Side-chain replacements in a minibinder against an NAD(P)-binding domain

The starting design was a 74-residue minibinder that rested two helices against an NAD(P)-binding domain-containing protein from Gemmatirosa kalamazoonensis. All structures and outcomes here came from computational prediction, and none was tested experimentally.

Target sequence: MARHGVRRLVAVSAGGVGESLDRCSWAVRRMVATANLGVAYRDLAAMEATLAASDLDWCVVRPVTLVDGEPTGRARPVERYGLFSVVRRADVAAFMLAAAESPSLGSRAVMVGSG

Starting binder sequence: EKYKIDYKMFAIPGKPPAFIPLYSKDENLPKIEDLSKIFSALKELLKDKKPIAVIDAKSAEEAIEKAIKYLKEN

Predicted starting complex, target first:
Amino acid sequence: MARHGVRRLVAVSAGGVGESLDRCSWAVRRMVATANLGVAYRDLAAMEATLAASDLDWCVVRPVTLVDGEPTGRARPVERYGLFSVVRRADVAAFMLAAAESPSLGSRAVMVGSG
Amino acid sequence: EKYKIDYKMFAIPGKPPAFIPLYSKDENLPKIEDLSKIFSALKELLKDKKPIAVIDAKSAEEAIEKAIKYLKEN
Repeated sequence: MARHGVRRLVAVSAGGVGESLDRCSWAVRRMVATANLGVAYRDLAAMEATLAASDLDWCVVRPVTLVDGEPTGRARPVERYGLFSVVRRADVAAFMLAAAESPSLGSRAVMVGSG
Repeated sequence: EKYKIDYKMFAIPGKPPAFIPLYSKDENLPKIEDLSKIFSALKELLKDKKPIAVIDAKSAEEAIEKAIKYLKEN
């Protein structure tokens, strides 16, 4: 049944959501805890939980601090989110497309920064 | 009020992943506000493809619920 195949979804969240908070520096953790970002981060955590409860093949991209700029092709999974960690919005877009073309998304979240 | 969340779903024909770029108009939430430029970059990379759906929602949680329902029904 072609209509019954596994559906796929790539979504954008943020570095510091969920378990990735443990991989943030103290300065970044404080930034995430501010009132305006805290509301947004709780919503993103709920979004991730809703997606994780689905039976979709999914990927959640958790970018570090976003900046503008020409694409460089440098977006990669990263282990830490520090005060000076940045990634270009165009590079995150390219990363999302590359993930979407993979045979499986892995039903997981990945923190993305510049490599 | 001062911000509005406008979520979009974007799929590649044949194996349709859905993308939901999050963005806000609240200038005090720079990471969320900046997500709209990710969507613009995605559209440029996808040149000959168009969004198959646009989802209106008041939160990322609501948007993803609607996206999941849409994908299972279509």

On the binder's first helix, Ile38, Leu42 and Leu45 lay along the target helix running through Ala93 and Leu97, while Asp34 formed a salt bridge with target Arg89. On the second, Ile64 and Ile68 covered a largely nonpolar patch around target Thr50 and Leu51. Each step made replacements in the binder and was judged against the reference, the best design up to that point, initially the starting design.

1. Tyrosine was put in place of Ile20, which grazed target Val10 and Val12, and tryptophan in place of Leu35, which lay against target Val12. Predicted binding was unchanged, and the reference stood. Tyr20 reached target Met96 and Trp35 met target Leu44, suggesting that these sites had room for aromatic rings but little need of them.

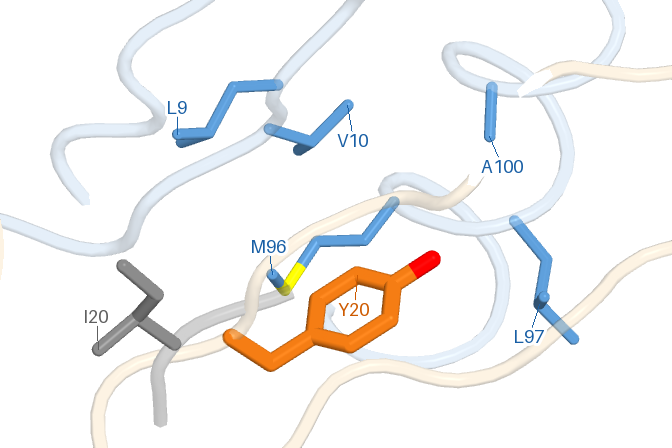
Tyrosine in place of Ile20 near target Val10 and Met96, with the old side chain gray, the new one orange and target residues blue. Each close-up shows one of several predicted models, with close polar atoms joined by dashes; some don't hold up in repeat predictions, and the text doesn't count them.

2. Alanine went in place of Leu42, which contacted target Ala93, Met96 and Leu97, and valine in place of Ala60, which touched target Met47 and made a backbone hydrogen bond with target Asp43. The pair was expected to hurt and was dropped. Ala42 scarcely reached the target, while Val60 and neighboring Glu61 both lost their bonds to Asp43. Either the thinner nonpolar packing or the lost bonds could have been responsible.

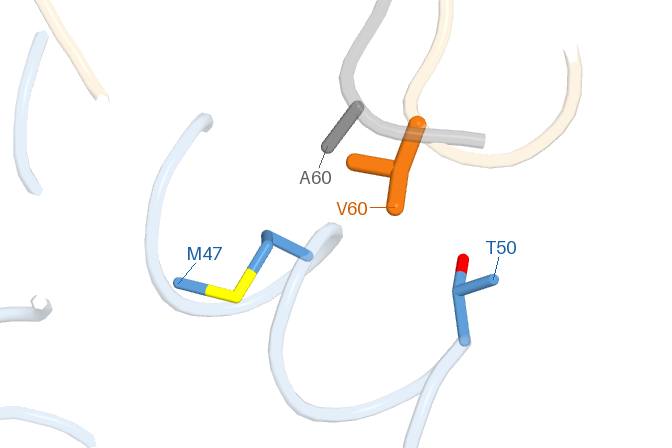
Valine in place of Ala60 beside target Met47 and Thr50, with the old binder overlaid on the new pose.

3. This step placed histidine at Lys31, glutamate at Leu46 and phenylalanine at Ile64. The old residues had, respectively, brushed target Tyr41, touched target Leu97, and nestled among target Leu9, Met47, Thr50 and Leu51. Predicted affinity decreased. His31 remained marginal, Glu46 set a charge beside Leu97, and Phe64 kept the same partners, but binder Ile68 lost target Leu51 and Ser54. The ring may have crowded the second helix.

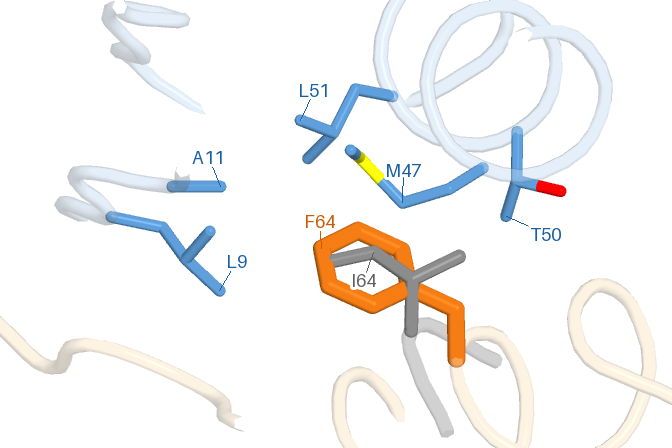
Phenylalanine in place of Ile64 among target Leu9, Met47, Thr50 and Leu51.

4. Alanine was tried in place of Ile38, lysine in place of Leu46 and serine in place of Ile68. Ile38 had contacted target Leu66, Arg89, Val92 and Ala93; Leu46, target Leu97; and Ile68, target Thr50, Leu51, Ser54 and Leu56. The variant was predicted to bind far worse. No reliable pose emerged, plausibly because both helices surrendered nonpolar surface at once.

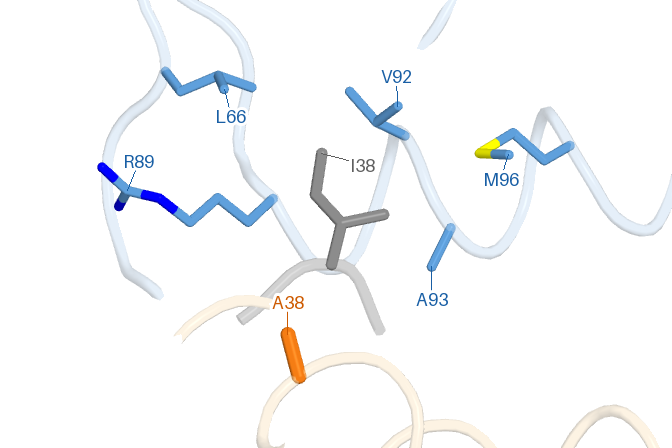
Alanine in place of Ile38 near target Leu66, Arg89, Val92 and Ala93, overlaid on the earlier pose.

5. Methionine in place of Asp34, the partner of target Arg89, came with arginine in place of Leu46, beside target Leu97, and tryptophan in place of Ile64, over target Met47 and Leu51. Together they were computed to be strongly unfavorable. The binder could not be placed with confidence. Tryptophan may have been too bulky for the site, although the removed salt bridge and added charge were also candidates.

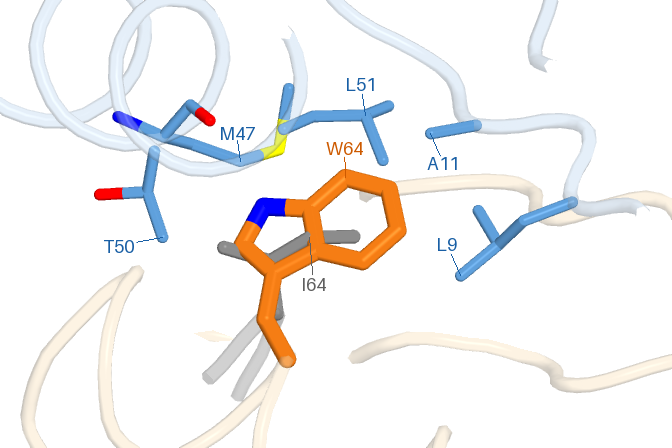
Tryptophan in place of Ile64 near target Leu9, Met47 and Leu51, overlaid on the earlier pose.

6. Glutamine went in place of Glu1 and methionine in place of Lys8, neither in lasting contact with the target, and lysine in place of Ile64, amid target Leu9, Met47, Thr50 and Leu51. Predicted binding was sharply reduced, with no dependable pose. Only position 64 had been at the interface, so the cost of burying a charge among nonpolar side chains was the likeliest cause.

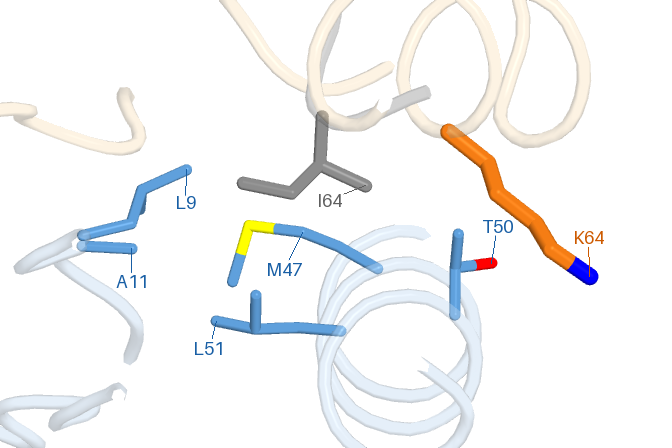
Lysine in place of Ile64 near target Leu9, Met47 and Leu51, overlaid on the earlier pose.

7. The binder received valine in place of Pro17, which skimmed target Arg8, asparagine in place of Asp34, which paired with target Arg89, and tyrosine in place of Asn74, whose backbone hydrogen bond involved target Arg7. Predicted affinity held level, and the reference was kept. Val17 gained packing against target Arg8, Leu9 and Ala100, Asn34 retained only the backbone bond, and Tyr74 hardly touched the target. Gains and losses may have cancelled, but the salt bridge appeared dispensable in this combination.

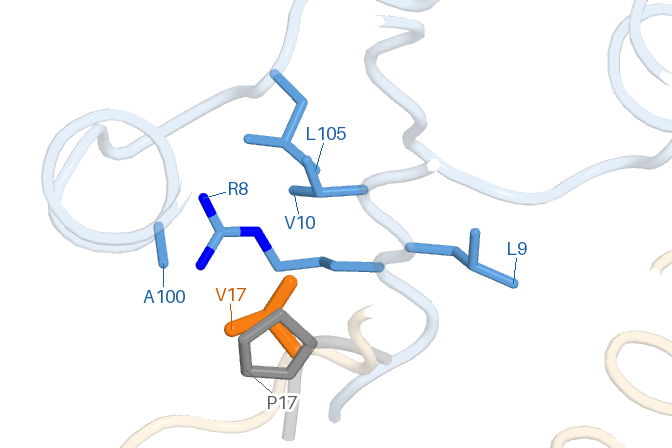
Valine in place of Pro17 beside target Arg8, Leu9 and Ala100.

8. Aspartate was put in place of Tyr7, which had no stable target contact, serine in place of Leu46, which touched target Leu97, and leucine in place of Ser59, just within reach of target Asp43. The set was expected to hurt severely and yielded no trustworthy pose. The sparse original contacts did not explain this; a charge in the binder's first strand might have disturbed its own fold.

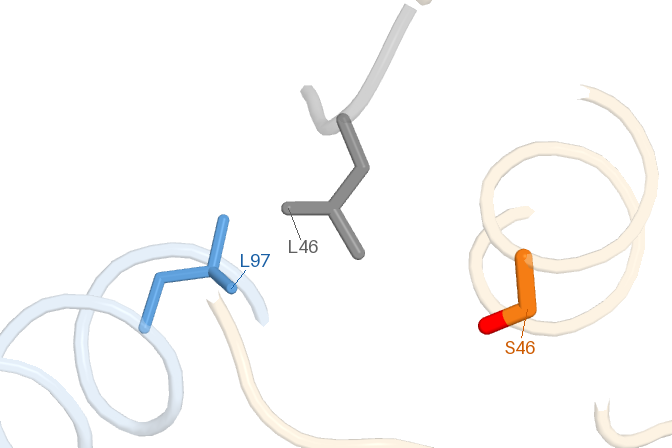
Serine in place of Leu46 near target Leu97, overlaid on the earlier pose.

9. Asparagine in place of Leu29, which lay against target Asn36, accompanied phenylalanine in place of Ala60, next to target Asp43 and Met47. Predicted binding was improved, and this design became the reference. Asn29 made no lasting target contact, whereas Phe60 kept the backbone bond and spread over target Asp43, Leu44 and Met47. Binder Lys31 also reached target Ala40. The wider packing offered one explanation, but the two replacements were not separated here.

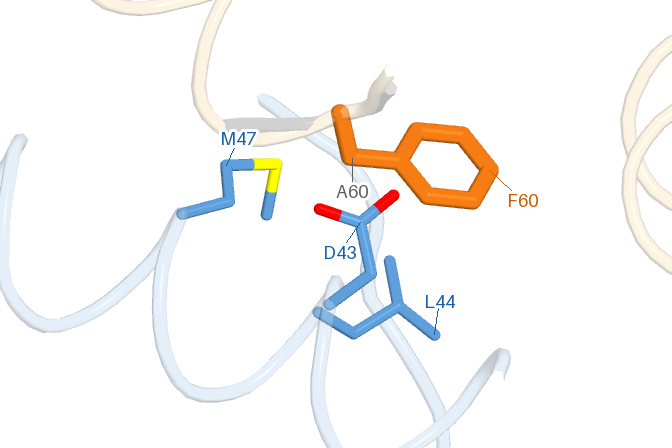
Phenylalanine in place of Ala60 against target Asp43, Leu44 and Met47.

10. Tyrosine went in place of Phe19, which paired backbone to backbone with target Arg8 and Val10; lysine in place of Glu61, close to the like-charged target Asp43; and valine in place of Ile64, in the patch around target Met47. The variant was predicted to bind about as well and was not adopted. Tyr19 added a hydrogen bond to target Arg7, Lys61 removed the like-charge pairing, and Val64 no longer reached target Leu9. A smaller branched side chain seemed tolerable at 64, perhaps with compensation from the other two.

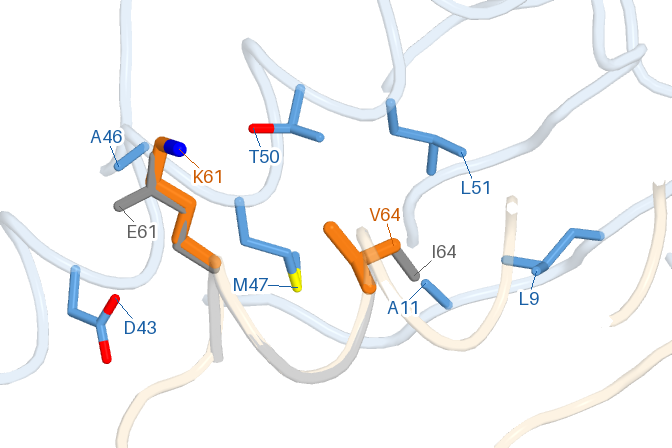
Valine in place of Ile64 and lysine in place of Glu61, near target Asp43, Ala46, Met47 and Leu51.

11. Glutamine in place of Glu1 and leucine in place of Ile52, both without steady target contacts, joined alanine in place of Phe60, which covered target Asp43, Leu44 and Met47. The changes were computed to be neutral, and the reference stayed. Ala60 kept the backbone bond and Met47, while binder Leu35 took up Leu44. This weakened the case that the ring alone accounted for step 9.

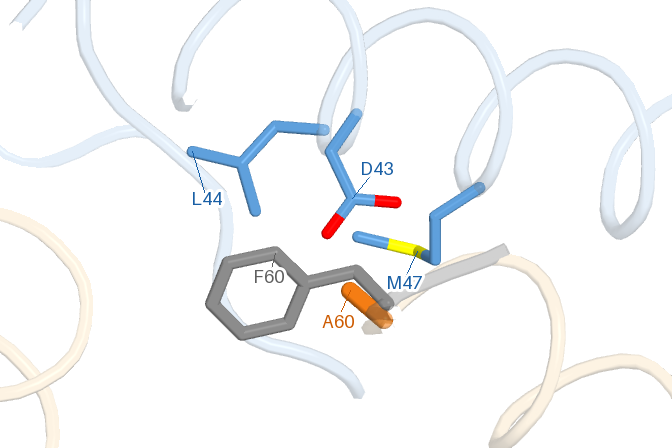
Alanine in place of Phe60 beside target Asp43, Leu44 and Met47.

12. Methionine was introduced in place of both Leu46, now only brushing target Leu97, and Ile68, which rested on target Thr50, Leu51 and Ser54. Predicted affinity fell. Met46 did contact Leu97, but Met68 left its patch for target His4 and Val6. Nonpolar character alone seemed insufficient at 68, where the compact shape of isoleucine may have mattered.

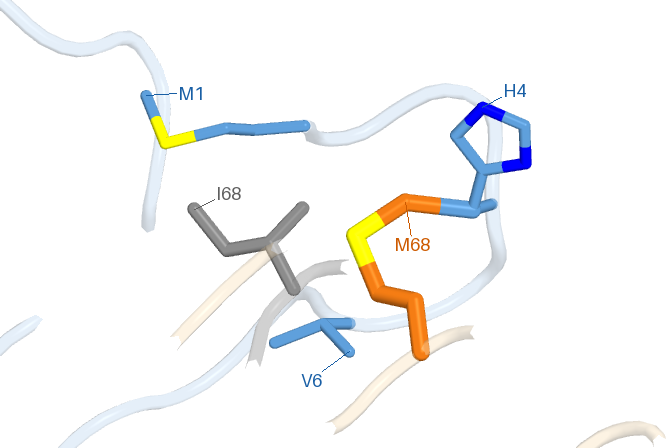
Methionine in place of Ile68 near target His4 and Val6, with the old binder overlaid on the new pose.

13. Tyrosine was tried in place of Leu71, which contacted target Arg7 and Leu9, and glutamine in place of Asn74; both old residues made backbone hydrogen bonds with that arginine. Predicted binding was greatly reduced. The binder shifted, leaving Tyr71 against target Val6 and Gln74 without a steady partner, and binder Ile12 lost target Leu97 and Ala100. The ring probably fitted poorly where leucine had sat.

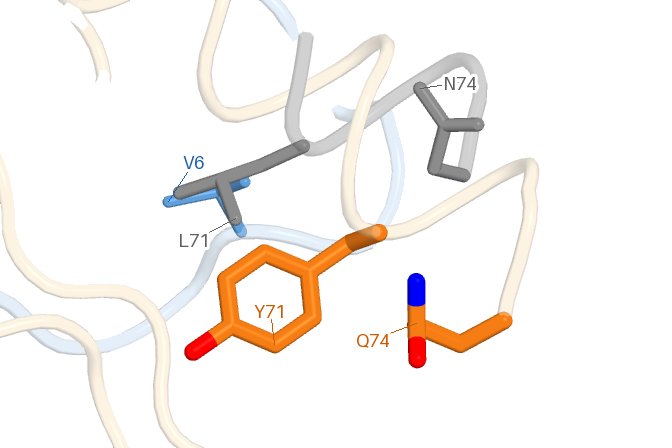
Tyrosine in place of Leu71 and glutamine in place of Asn74, with target Val6 and the old binder overlaid on the new pose.

14. Valine went in place of Ile12, which touched target Leu97 and Ala100; arginine in place of Lys37, beside target Arg89; and asparagine in place of Phe60, over target Asp43, Leu44 and Met47. No appreciable change in affinity was predicted, so none was retained. All three kept their partners, with Arg37 adding a salt bridge to target Asp68 and Asn60 another hydrogen bond to Asp43. Position 60 apparently accepted a polar side chain too.

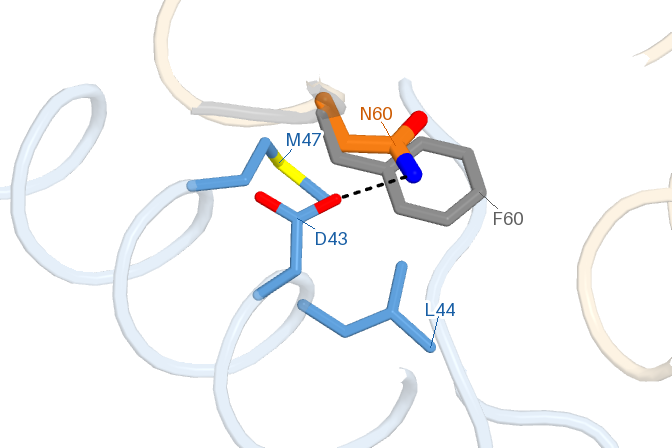
Asparagine in place of Phe60 against target Asp43, Leu44 and Met47.

15. Leucine was put in place of Phe19, paired with target Arg8 and Val10; valine in place of Ile20, against target Met96 and Ala100; and methionine in place of Phe60, over target Leu44 and Met47. Predicted binding stayed much the same, as did the reference. Val20 loosened its contacts, Met60 matched those of phenylalanine, and Leu19 preserved the strand pairing, as befits bonds made by the backbone.

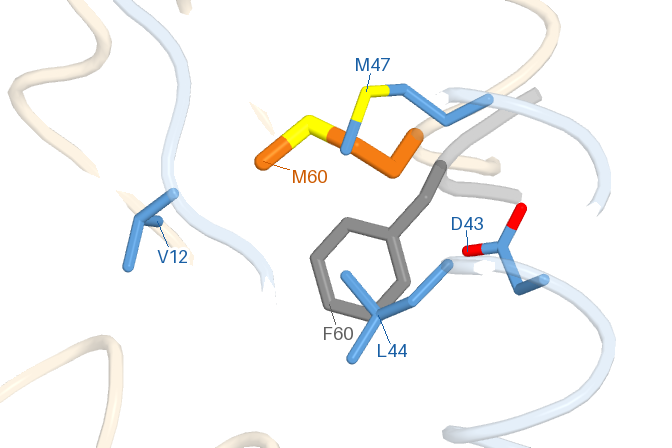
Methionine in place of Phe60 against target Asp43, Leu44 and Met47.

16. Alanine in place of Pro17, at the edge of target Arg8, was combined with glutamine in place of Ile68, on target Thr50, Leu51 and Ser54. This design was predicted to bind worse. The pose moved: Ala17 now paired with the backbone of target Arg8 and Val10, and Gln68 turned to target Met1 and Val6. Alanine, which unlike proline has a backbone NH, may have encouraged a different strand alignment, while glutamine probably held the nonpolar patch poorly.

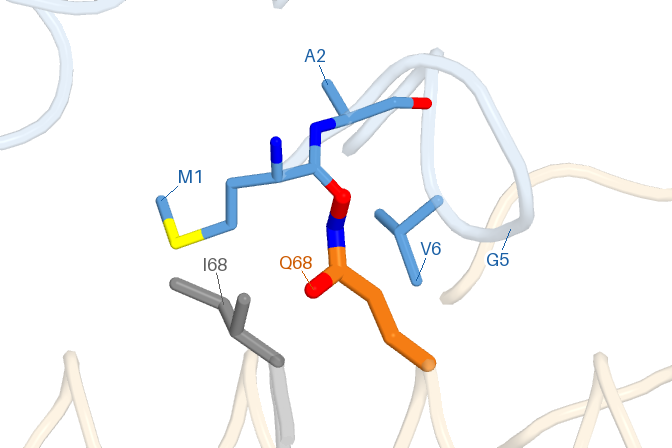
Glutamine in place of Ile68 near target Met1 and Val6, with the old binder overlaid on the new pose.

17. The replacements were tyrosine in place of Phe19, paired with target Arg8 and Val10; proline in place of Ala41, against target Ala90; and isoleucine in place of Leu71, against target Arg7 and Leu9. Predicted affinity increased, and all three entered the new reference. Tyr19 added packing against Arg7, Pro41 stayed on Ala90, and Ile71 additionally reached target Leu56. Closer nonpolar packing was a plausible reason, though no replacement was isolated and Tyr19 had also appeared in the neutral step 10.

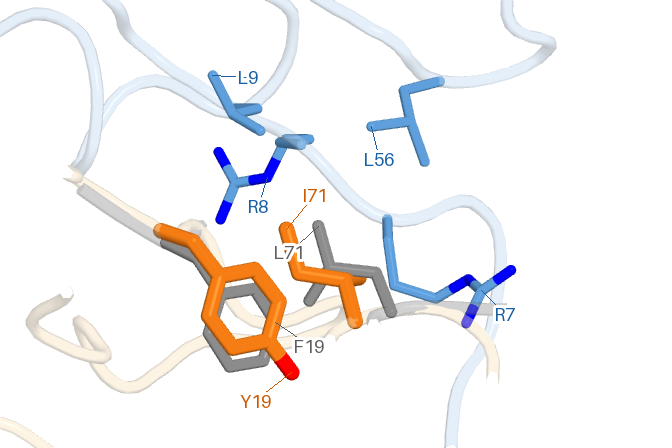
Tyrosine in place of Phe19 and isoleucine in place of Leu71, near target Arg7, Arg8, Leu9 and Leu56.

18. Tryptophan went in place of Glu61, which touched target Ala46 and made a backbone hydrogen bond with target Asp43, and glutamine in place of Glu73, which had no steady target partner. The pair was computed to be unfavorable and was discarded. Trp61 kept Ala46 but lost the bond, and Gln73 stayed clear of the target. Since lysine had preserved that bond, bulk seemed a likelier problem than loss of the negative charge.

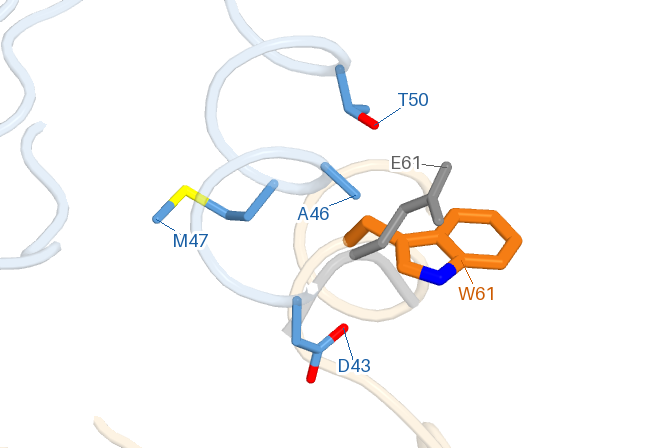
Tryptophan in place of Glu61 near target Asp43, Ala46 and Thr50.

The best design came from step 17 and carried Tyr19, Asn29, Pro41, Phe60 and Ile71. Its interface was modelled with confidence, and it was predicted to bind far better than the starting design.

Final binder sequence: EKYKIDYKMFAIPGKPPAYIPLYSKDENNPKIEDLSKIFSPLKELLKDKKPIAVIDAKSFEEAIEKAIKYIKEN

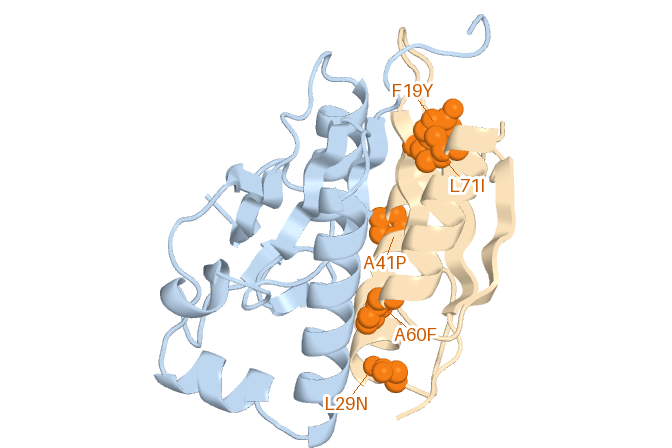
The final complex, with the target pale blue, the binder pale orange and side chains differing from the start as orange spheres.

The predictions favored a row of medium-sized aliphatic side chains on the binder's second helix: isoleucine or valine at 64 over target Met47 and Leu51, isoleucine at 68 over target Thr50 to Leu56, and isoleucine or leucine at 71 beside target Arg7 and Leu9. The best design also kept Ile38, Leu42, Leu45 and Leu46 along the target helix bearing Ala93 and Leu97, and paired its strand at 19 with the target backbone. Position 60 accepted alanine, asparagine, methionine or phenylalanine, each preserving the backbone bond to target Asp43.

Although the replacements always came in groups, the predictions argued against rings or a positive charge at 64, methionine or polar residues at 68, tyrosine at 71, tryptophan at 61, and alanine at 38 or 42. Added hydrogen bonds and salt bridges brought no clear predicted gain, so close nonpolar fit appeared to be this target's main demand.